# Tuning an antibody against a Cyclobacteriaceae toxin

Our starting design is an antibody Fv that sits across the helices of a Cyclobacteriaceae toxin, or possibly one domain of it. All structures and binding effects here are computed, not measured.

Target: MGDYKLSNAAKRDLSSIYEFGIETFGIHQARIYLNKLHKAFLILAENRELGHDVSEFAEGLRRYIFDSHAIFYLPIDSGVFIVRVLGQQMDYKKHIK

Starting design: VH: QVQLVQSGAEVKKPGSSVKVSCKASGGTFTFRFISWVRQAPGQGLEWMGWINPSRGTTNYAQKFQGRVIITADESSNTAYMELNSLKSEDTAVYYCAKHYGEIDYTGIPLYTGALDIWGQGTMVTVSS VL: DIVLTQTPLSLPVSLGDQASISCRSSQSLLYDDGDDLFHWYLQKPGQSPKLLIYKASERFSGVPDRFSGSGSGTDFTLKISRVEAEDLGVYFCSQVTNRFITTFGAGTKLELK

A model of the two together, with the target as the first chain:
Amino acid sequence: MGDYKLSNAAKRDLSSIYEFGIETFGIHQARIYLNKLHKAFLILAENRELGHDVSEFAEGLRRYIFDSHAIFYLPIDSGVFIVRVLGQQMDYKKHIK
Amino acid sequence: QVQLVQSGAEVKKPGSSVKVSCKASGGTFTFRFISWVRQAPGQGLEWMGWINPSRGTTNYAQKFQGRVIITADESSNTAYMELNSLKSEDTAVYYCAKHYGEIDYTGIPLYTGALDIWGQGTMVTVSS
Amino acid sequence: DIVLTQTPLSLPVSLGDQASISCRSSQSLLYDDGDDLFHWYLQKPGQSPKLLIYKASERFSGVPDRFSGSGSGTDFTLKISRVEAEDLGVYFCSQVTNRFITTFGAGTKLELK
């Protein structure tokens, strides 16, 4: 079974998503969405080629659209490394180095 | 370890305002949710509101809507609570307290509204 | 609005006694995830409150295992299996809404007979 790891930036992205959810929808809805993201990461860990190749931003980088967010990740031996989780409407060129 | 250090005691006249500070010190610390809670002499605890400094958002108890302003300055790791139009019944010890975030399976803190670190309290006395 | 009713308001004990403090909420905030946003604090004389139990039953770091929390929905209990001198003070229950609006109980003073 594949697994996933989060970058420090992705952890901050998830925290921001969660806190926004708490403030806007309440903690229960925020936890539901966080769990949906968790399940999406597990799917990517099992199917590392699901996302689109976006190597123009970084070698081997892939992007997978889930709900209102874009998940940026790298395939690794044990599954996937989640680099960023950004809103779909964000200019992700500014947020990816 | 992280400590919350509050400004000193204040004596105020009715109708005036007070602004209490709460500075985080010790280690690396970023405020995510800070609550303000007061305690009148011999009385219980009363929640006033919270601020999320990273998002710049607040939520106030209905009783204090229109009188309380909670702010934060991330550059100085300091939160503030300002209470306006003071009355004698506002005499209390005012505490700041941070929300506890328990790390979950995704590696980020989950909040439940539990308050794990409290400031030492600031006595505010309102007398004519 | 949520109302928390703590009983008793005063609990005289001898050291070594078992103590039990009840807190009842006027409404349940238990949702799909099963977590109660319900917490217990101890305020010792002259000190700030300290977190003891969060999510109804989870002991906070450094809290002795003689403290236990139980209950769900509207009825919550804090138990101390063997009271020690450092346990004396006022115990507050707290319930938190979906957006972190916080209510405290009136407190239970644990004191020597």

Numbering is sequential along each chain. Binder residues carry VH or VL, and unprefixed residues are the target's.

VH CDR1 and CDR2 surround the acidic Glu19 and Glu23, with salt bridges from VH Arg32 and VH Arg55. VH CDR3 lies over Leu14, Tyr18 and Leu34, while VL holds the turn from Thr24 to His28. Each variant adds swaps to the best design so far, the template.

## 1. VH F33K + VH N52Y

Does this pair improve affinity?

Prediction: No, affinity drops sharply.

In the template, VH Phe33 rests on Glu19 and VH Asn52 hydrogen-bonds to Glu19 and Glu23. The variant has no reliable pose, so its contacts are unknown. Lysine might suit these acids, but tyrosine may be too bulky to replace asparagine.

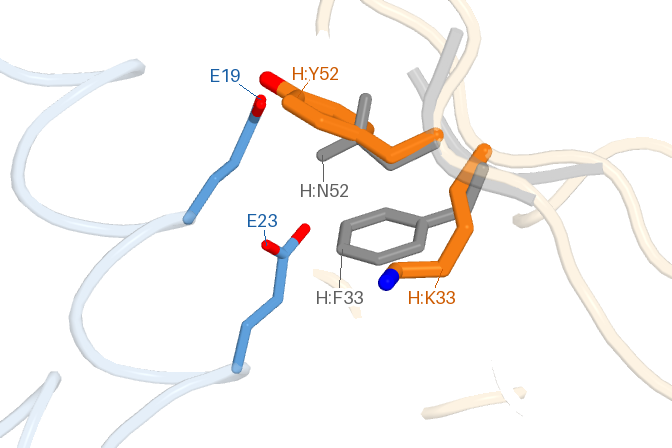
VH F33K + VH N52Y overlaid on the template's pose near Glu19 and Glu23, with old side chains gray, new ones orange and target residues blue. Throughout, dashed lines are the polar contacts of just the one model drawn; the text goes by what most predictions agree on, which may be fewer bonds.

## 2. VL N98F + VL R99M

For binding, is this variant an upgrade or a downgrade?

Prediction: A large downgrade.

VL Asn98 hydrogen-bonds to the backbone of Ile27 and His28, and VL Arg99 to that of Thr24. The variant cannot be placed with confidence. Its hydrophobic side chains probably make poor partners for the turn's exposed backbone.

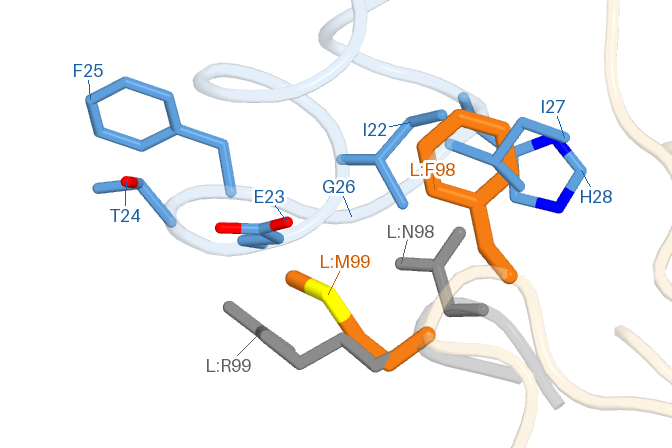
VL N98F + VL R99M overlaid on the template's pose, beside target residues Ile22 to His28.

## 3. VH T57I + VH L110Y

Should we consider this variant a downgrade from the template?

Prediction: Yes, a downgrade.

VH Ile57 still touches Glu23 but lacks threonine's hydrogen-bonding hydroxyl. VH Tyr110 keeps leucine's contact with Tyr18 and adds Arg31, while VH Ser54 loses its bond to Glu19. The polar losses may outweigh the added packing.

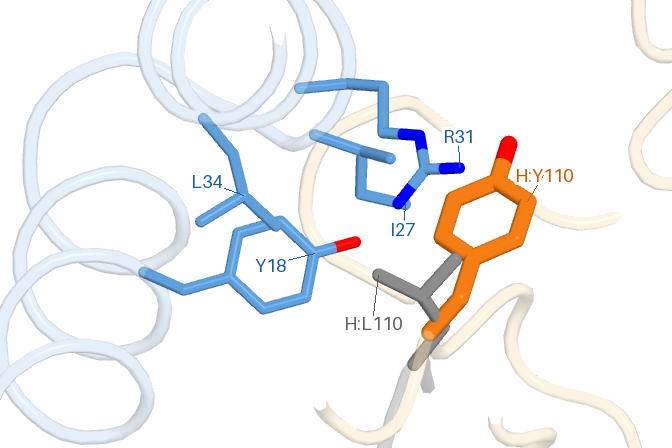
VH L110Y with Tyr18 and Arg31.

## 4. VH I108F + VH P109D

Do these swaps make the association less stable?

Prediction: Yes, much less stable.

VH Ile108 touches Lys11, Leu14, Tyr18 and Leu34, whereas phenylalanine here keeps only the leucines. VH Pro109 and its replacement both just graze the target. Trading a rigid proline for a charge beside a hydrophobic patch may unsettle the loop.

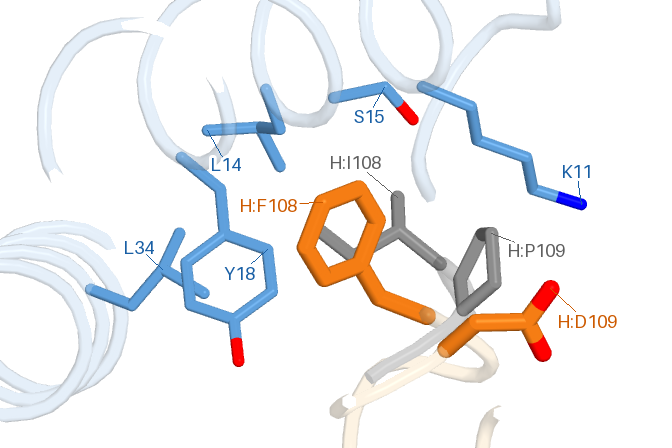
VH I108F + VH P109D near Leu14, Tyr18 and Leu34.

## 5. VH Y105T + VH I108R

Can this combination raise affinity?

Prediction: No, affinity falls steeply.

VH Tyr105 hydrogen-bonds to Asn35 and leans on His38, but the shorter threonine makes no lasting contact. VH Arg108 picks up the Asn35 bond and retains Leu34 while giving up Lys11, Leu14 and Tyr18. Lost hydrophobic coverage is a likely cost.

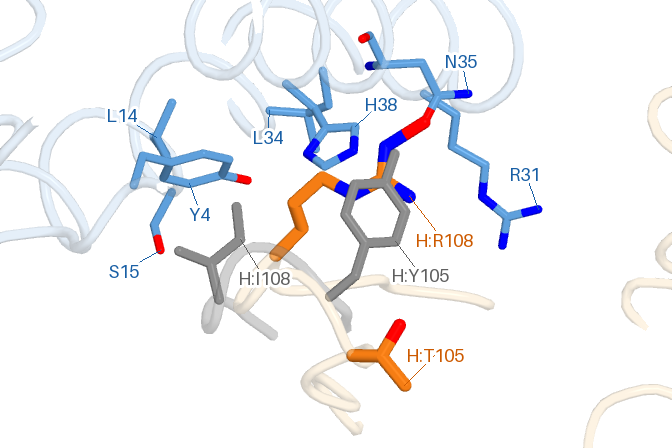
VH Y105T + VH I108R near Leu14, Leu34, Asn35 and His38.

## 6. VH I108F + VL N98D

Is this pairing an upgrade or a downgrade for binding?

Prediction: Neither; a sideways move, so the template stays.

With VH Pro109 intact, VH Phe108 covers Leu14, Ser15, Tyr18 and Leu34. VL Asp98 keeps the backbone-to-backbone bond with Ile27 but loses asparagine's other bonds to the turn. Phenylalanine seems tolerable, which casts suspicion on VH P109D in variant 4.

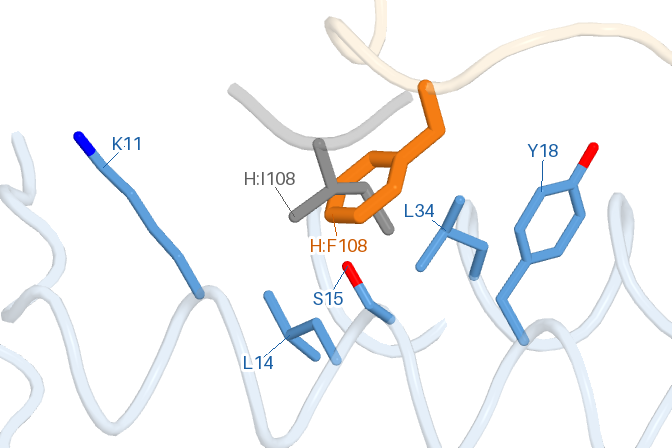
VH I108F with Leu14, Ser15, Tyr18 and Leu34.

## 7. VH I108F + VH L110H

Does this variant count as a step down from the template?

Prediction: No, an upgrade, and it becomes the template.

VH Phe108 again trades Lys11 for Ser15. VH His110 lies against Arg31, where leucine touched Tyr18. Tyr18 instead gains packing from VH Tyr111 and a hydrogen bond from the backbone of VH Pro109. The loop may seat better overall, although VL Arg99 loses its hold on Thr24 and Phe25.

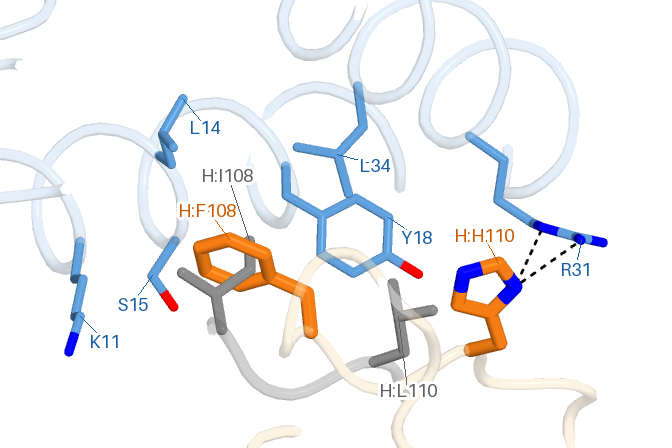
VH I108F + VH L110H near Leu14, Tyr18, Arg31 and Leu34.

## 8. VH E102Y + VH Y111I + VL N98D

Does this trio destabilize the complex?

Prediction: No, the complex becomes more stable, and all three swaps carry forward.

VH position 102 makes no persistent contact either way. VH Ile111 covers Tyr18 and Ile22 as tyrosine did, and VL Asp98 keeps Gly26 and Ile27 but releases His28.

The pose shifts, bringing VH Phe108 onto Tyr4, and VH Arg32 exchanges its Glu19 salt bridge for a backbone hydrogen bond. Deeper seating of the phenylalanine could explain the gain, but no single swap can claim it.

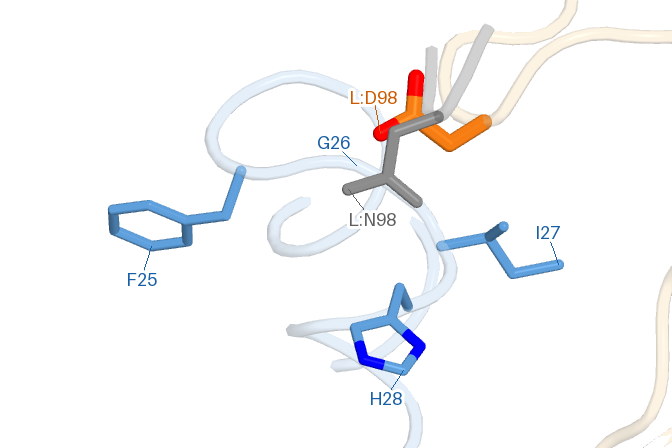
VL N98D beside Gly26, Ile27 and His28.

## 9. VH T57F + VH G101L

Does affinity improve with these swaps?

Prediction: No, it drops a long way.

Like isoleucine earlier, VH Phe57 touches Glu23 without threonine's hydrogen bond. VH position 101 has no stable target contact before or after, though replacing glycine could strain CDR3. Either change might be responsible.

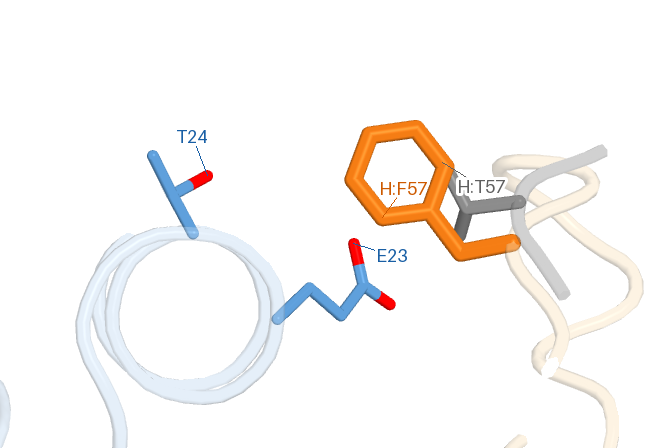
VH T57F beside Glu23 and Thr24.

## 10. VH T106W + VH F108I

For binding, is this a step up or down?

Prediction: A step down.

VH Trp106 reaches Tyr4, His38 and Leu42, where threonine merely brushed the surface. However, VH Phe108 was nestled among Tyr4, Leu6, Leu14, Leu34, His38 and Phe41, and isoleucine retains only Leu34. The new packing apparently cannot make up for vacating that pocket.

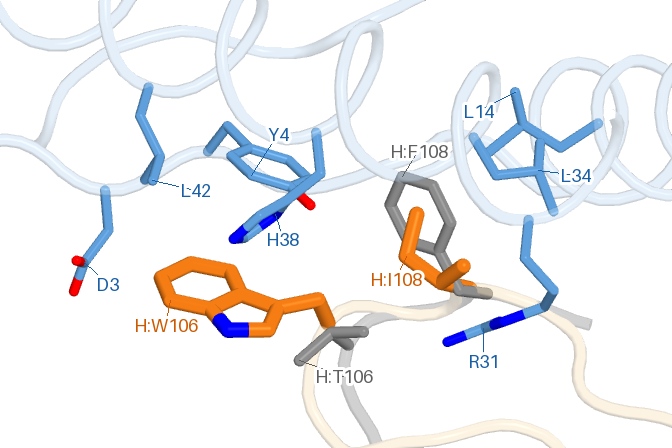
VH T106W + VH F108I near Tyr4, Leu34, His38 and Leu42.

## 11. VH T30R + VH R55E

Should this variant be called a downgrade?

Prediction: Yes, a severe one.

VH Thr30 skims Ser15 and Glu19, and arginine finds no steady partner there. VH Arg55 lies on Phe20 and forms a salt bridge with Glu23. Glutamate loses both interactions and probably repels Glu23.

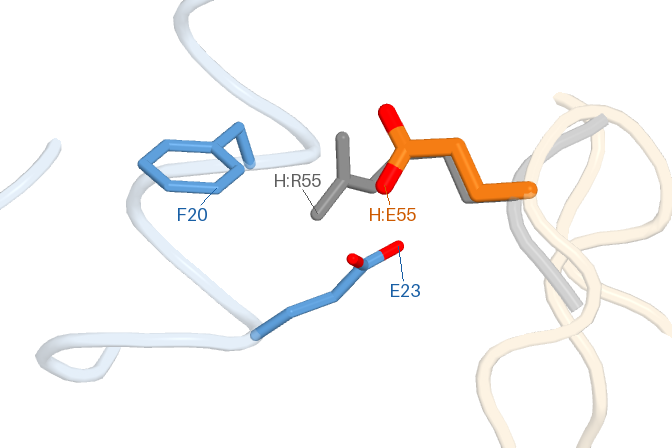
VH R55E with Phe20 and Glu23.

## 12. VH R55T + VL D33N

Is the association less stable with this pair?

Prediction: Yes, it is less stable.

VH Thr55 loses arginine's Phe20 packing and Glu23 salt bridge. VL Asn33 hardly reaches Arg31, with which aspartate formed a salt bridge. Neutralizing both charges plausibly explains the decline.

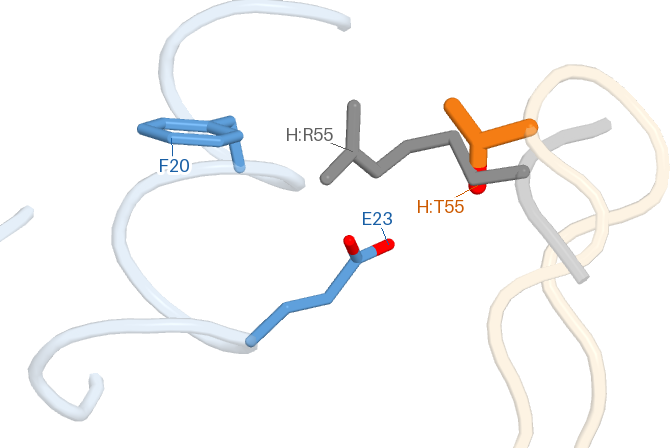
VH R55T with Phe20 and Glu23.

## 13. VH S54N + VH P109G

Do these swaps improve affinity?

Prediction: No, affinity drops heavily.

VH Asn54 hydrogen-bonds to Ser16 and Glu19, where serine scarcely made contact. But VH Pro109 now lies against Leu14, Ser15, Tyr18 and Leu34, and glycine gives all of that up. Neighboring VH Phe108 also slips off Tyr4 and Leu14, suggesting that proline braces the loop.

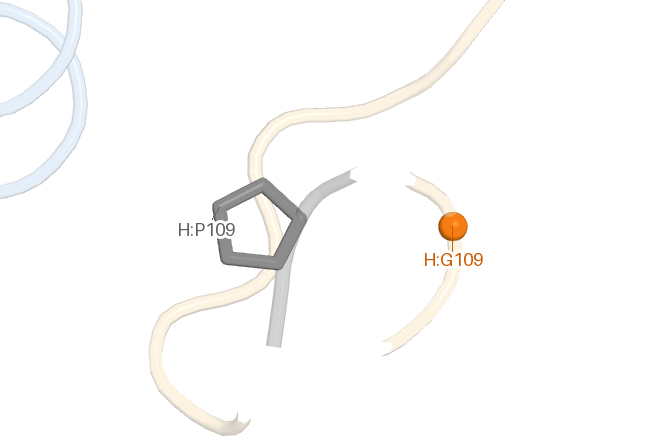
VH P109G, with the old binder superimposed on the new pose and no target residue near enough to draw.

## 14. VH G107N + VL F100Y

Upgrade or downgrade for binding?

Prediction: A major downgrade.

VH Asn107 only grazes the target, as glycine did, and VL Tyr100 keeps phenylalanine's contacts with Ile22 and Ile27. These similar contacts do not explain the drop. Indirect losses may contribute, as VH Pro109 leaves Ser15 and VL Asp35 loses its Arg31 salt bridge.

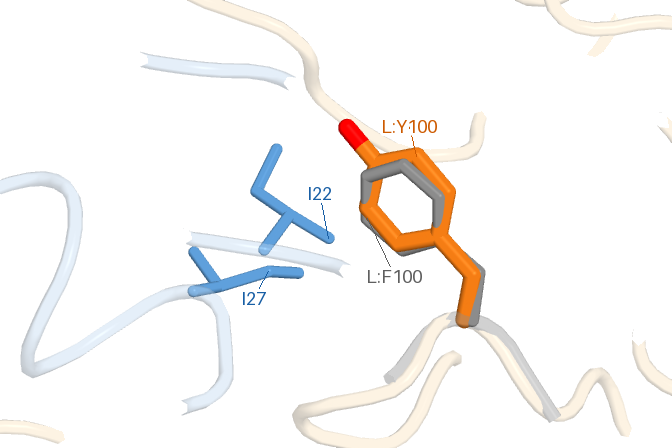
VL F100Y against Ile22 and Ile27.

## 15. VH F33R + VH R55L

Does this variant fall below the template?

Prediction: Yes, far below.

VH Arg33 forms salt bridges with Glu19 and Glu23, against which phenylalanine simply packed. VH Leu55 loses arginine's bridge and only brushes Phe20. Moving the positive charge seemingly cannot replace the original arrangement.

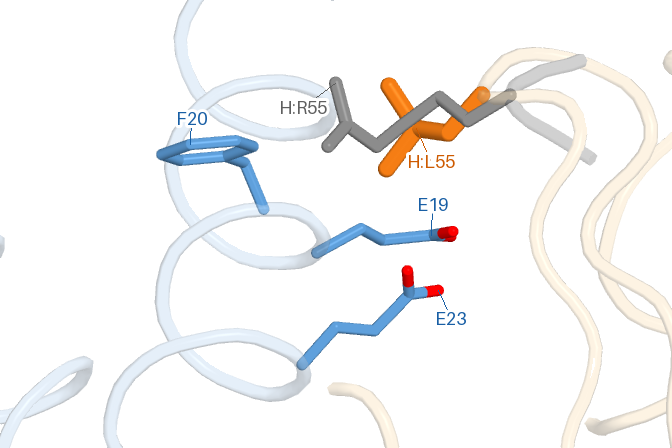
VH R55L near Glu19, Phe20 and Glu23.

## 16. VH G107W + VL L37W

Do these tryptophans make the complex less stable?

Prediction: Yes, by a wide margin.

VH Trp107 presses on Leu6 and Lys11, which glycine only skimmed, and VL Trp37 touches Ile27 as leucine did. Meanwhile VH Phe108 loses Tyr4, Leu14 and Phe41. The extra bulk may pry it out of its pocket.

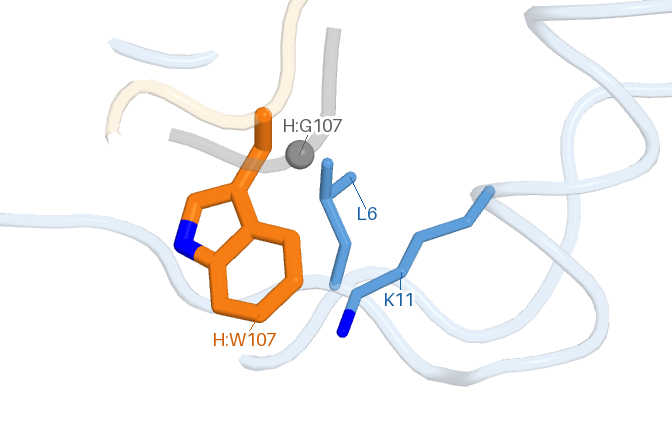
VH G107W beside Leu6 and Lys11.

## 17. VH F29D + VL E58K

Does this pair raise affinity?

Prediction: Yes, affinity improves, and both swaps are kept.

Neither position holds a steady target contact, before or after. Elsewhere, VH Arg32 regains its Glu19 salt bridge, and VH His110 and the backbone of VH Pro109 hydrogen-bond to Arg31, which VL Asp35 releases. The benefit looks indirect, perhaps through loop shape or charge, and cannot be assigned to either swap.

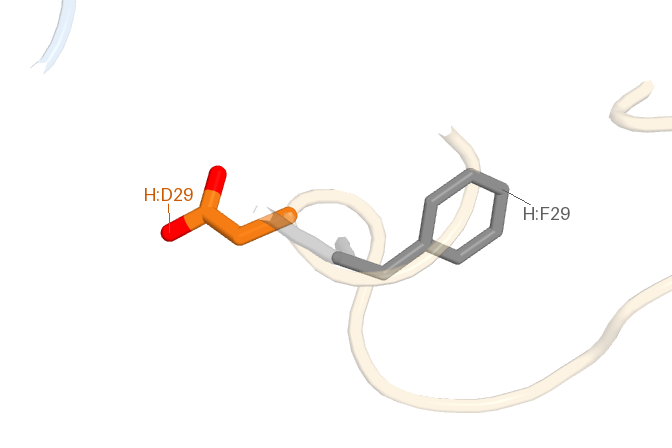
VH F29D, with no target residue near enough to draw.

## What this target wants

Variant 17 is the best design, with a confidently modelled interface and predicted binding far better than the start. It carries VH F29D + E102Y + I108F + L110H + Y111I and VL E58K + N98D.

Final design: VH: QVQLVQSGAEVKKPGSSVKVSCKASGGTDTFRFISWVRQAPGQGLEWMGWINPSRGTTNYAQKFQGRVIITADESSNTAYMELNSLKSEDTAVYYCAKHYGYIDYTGFPHITGALDIWGQGTMVTVSS VL: DIVLTQTPLSLPVSLGDQASISCRSSQSLLYDDGDDLFHWYLQKPGQSPKLLIYKASKRFSGVPDRFSGSGSGTDFTLKISRVEAEDLGVYFCSQVTDRFITTFGAGTKLELK

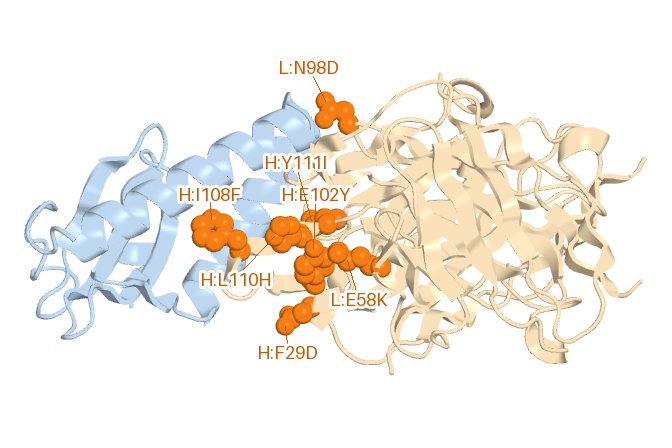
The final complex, with the target pale blue, the binder pale orange and changed side chains as orange spheres.

Because swaps always come in groups, the lessons for single positions are inferences. On the hydrophobic face, the predictions favor aromatic VH Phe108 among Tyr4, Leu14, Leu34, Leu37, His38 and Phe41. Beside it, they favor flexible VH Gly107 and rigid VH Pro109, with VH Ile111 covering Tyr18 and Ile22.

Around Glu19 and Glu23, they favor positive VH Arg32 and VH Arg55, small hydrogen-bonding VH Asn52 and VH Thr57, and packing from VH Phe33 and VH Trp50. Arg31 suits polar or acidic partners, here VH His110 and VL Asp32. The turn suits polar VL Asp98 and VL Arg99 along its backbone, with VL Phe100 against Ile22 and Ile27.

The predictions argue against replacing VH Arg55 or VH Pro109, enlarging VH Gly107, and putting hydrophobic side chains at VH 57 or VL 98 and 99. Extra contacts tend not to help when they come at the expense of these anchors.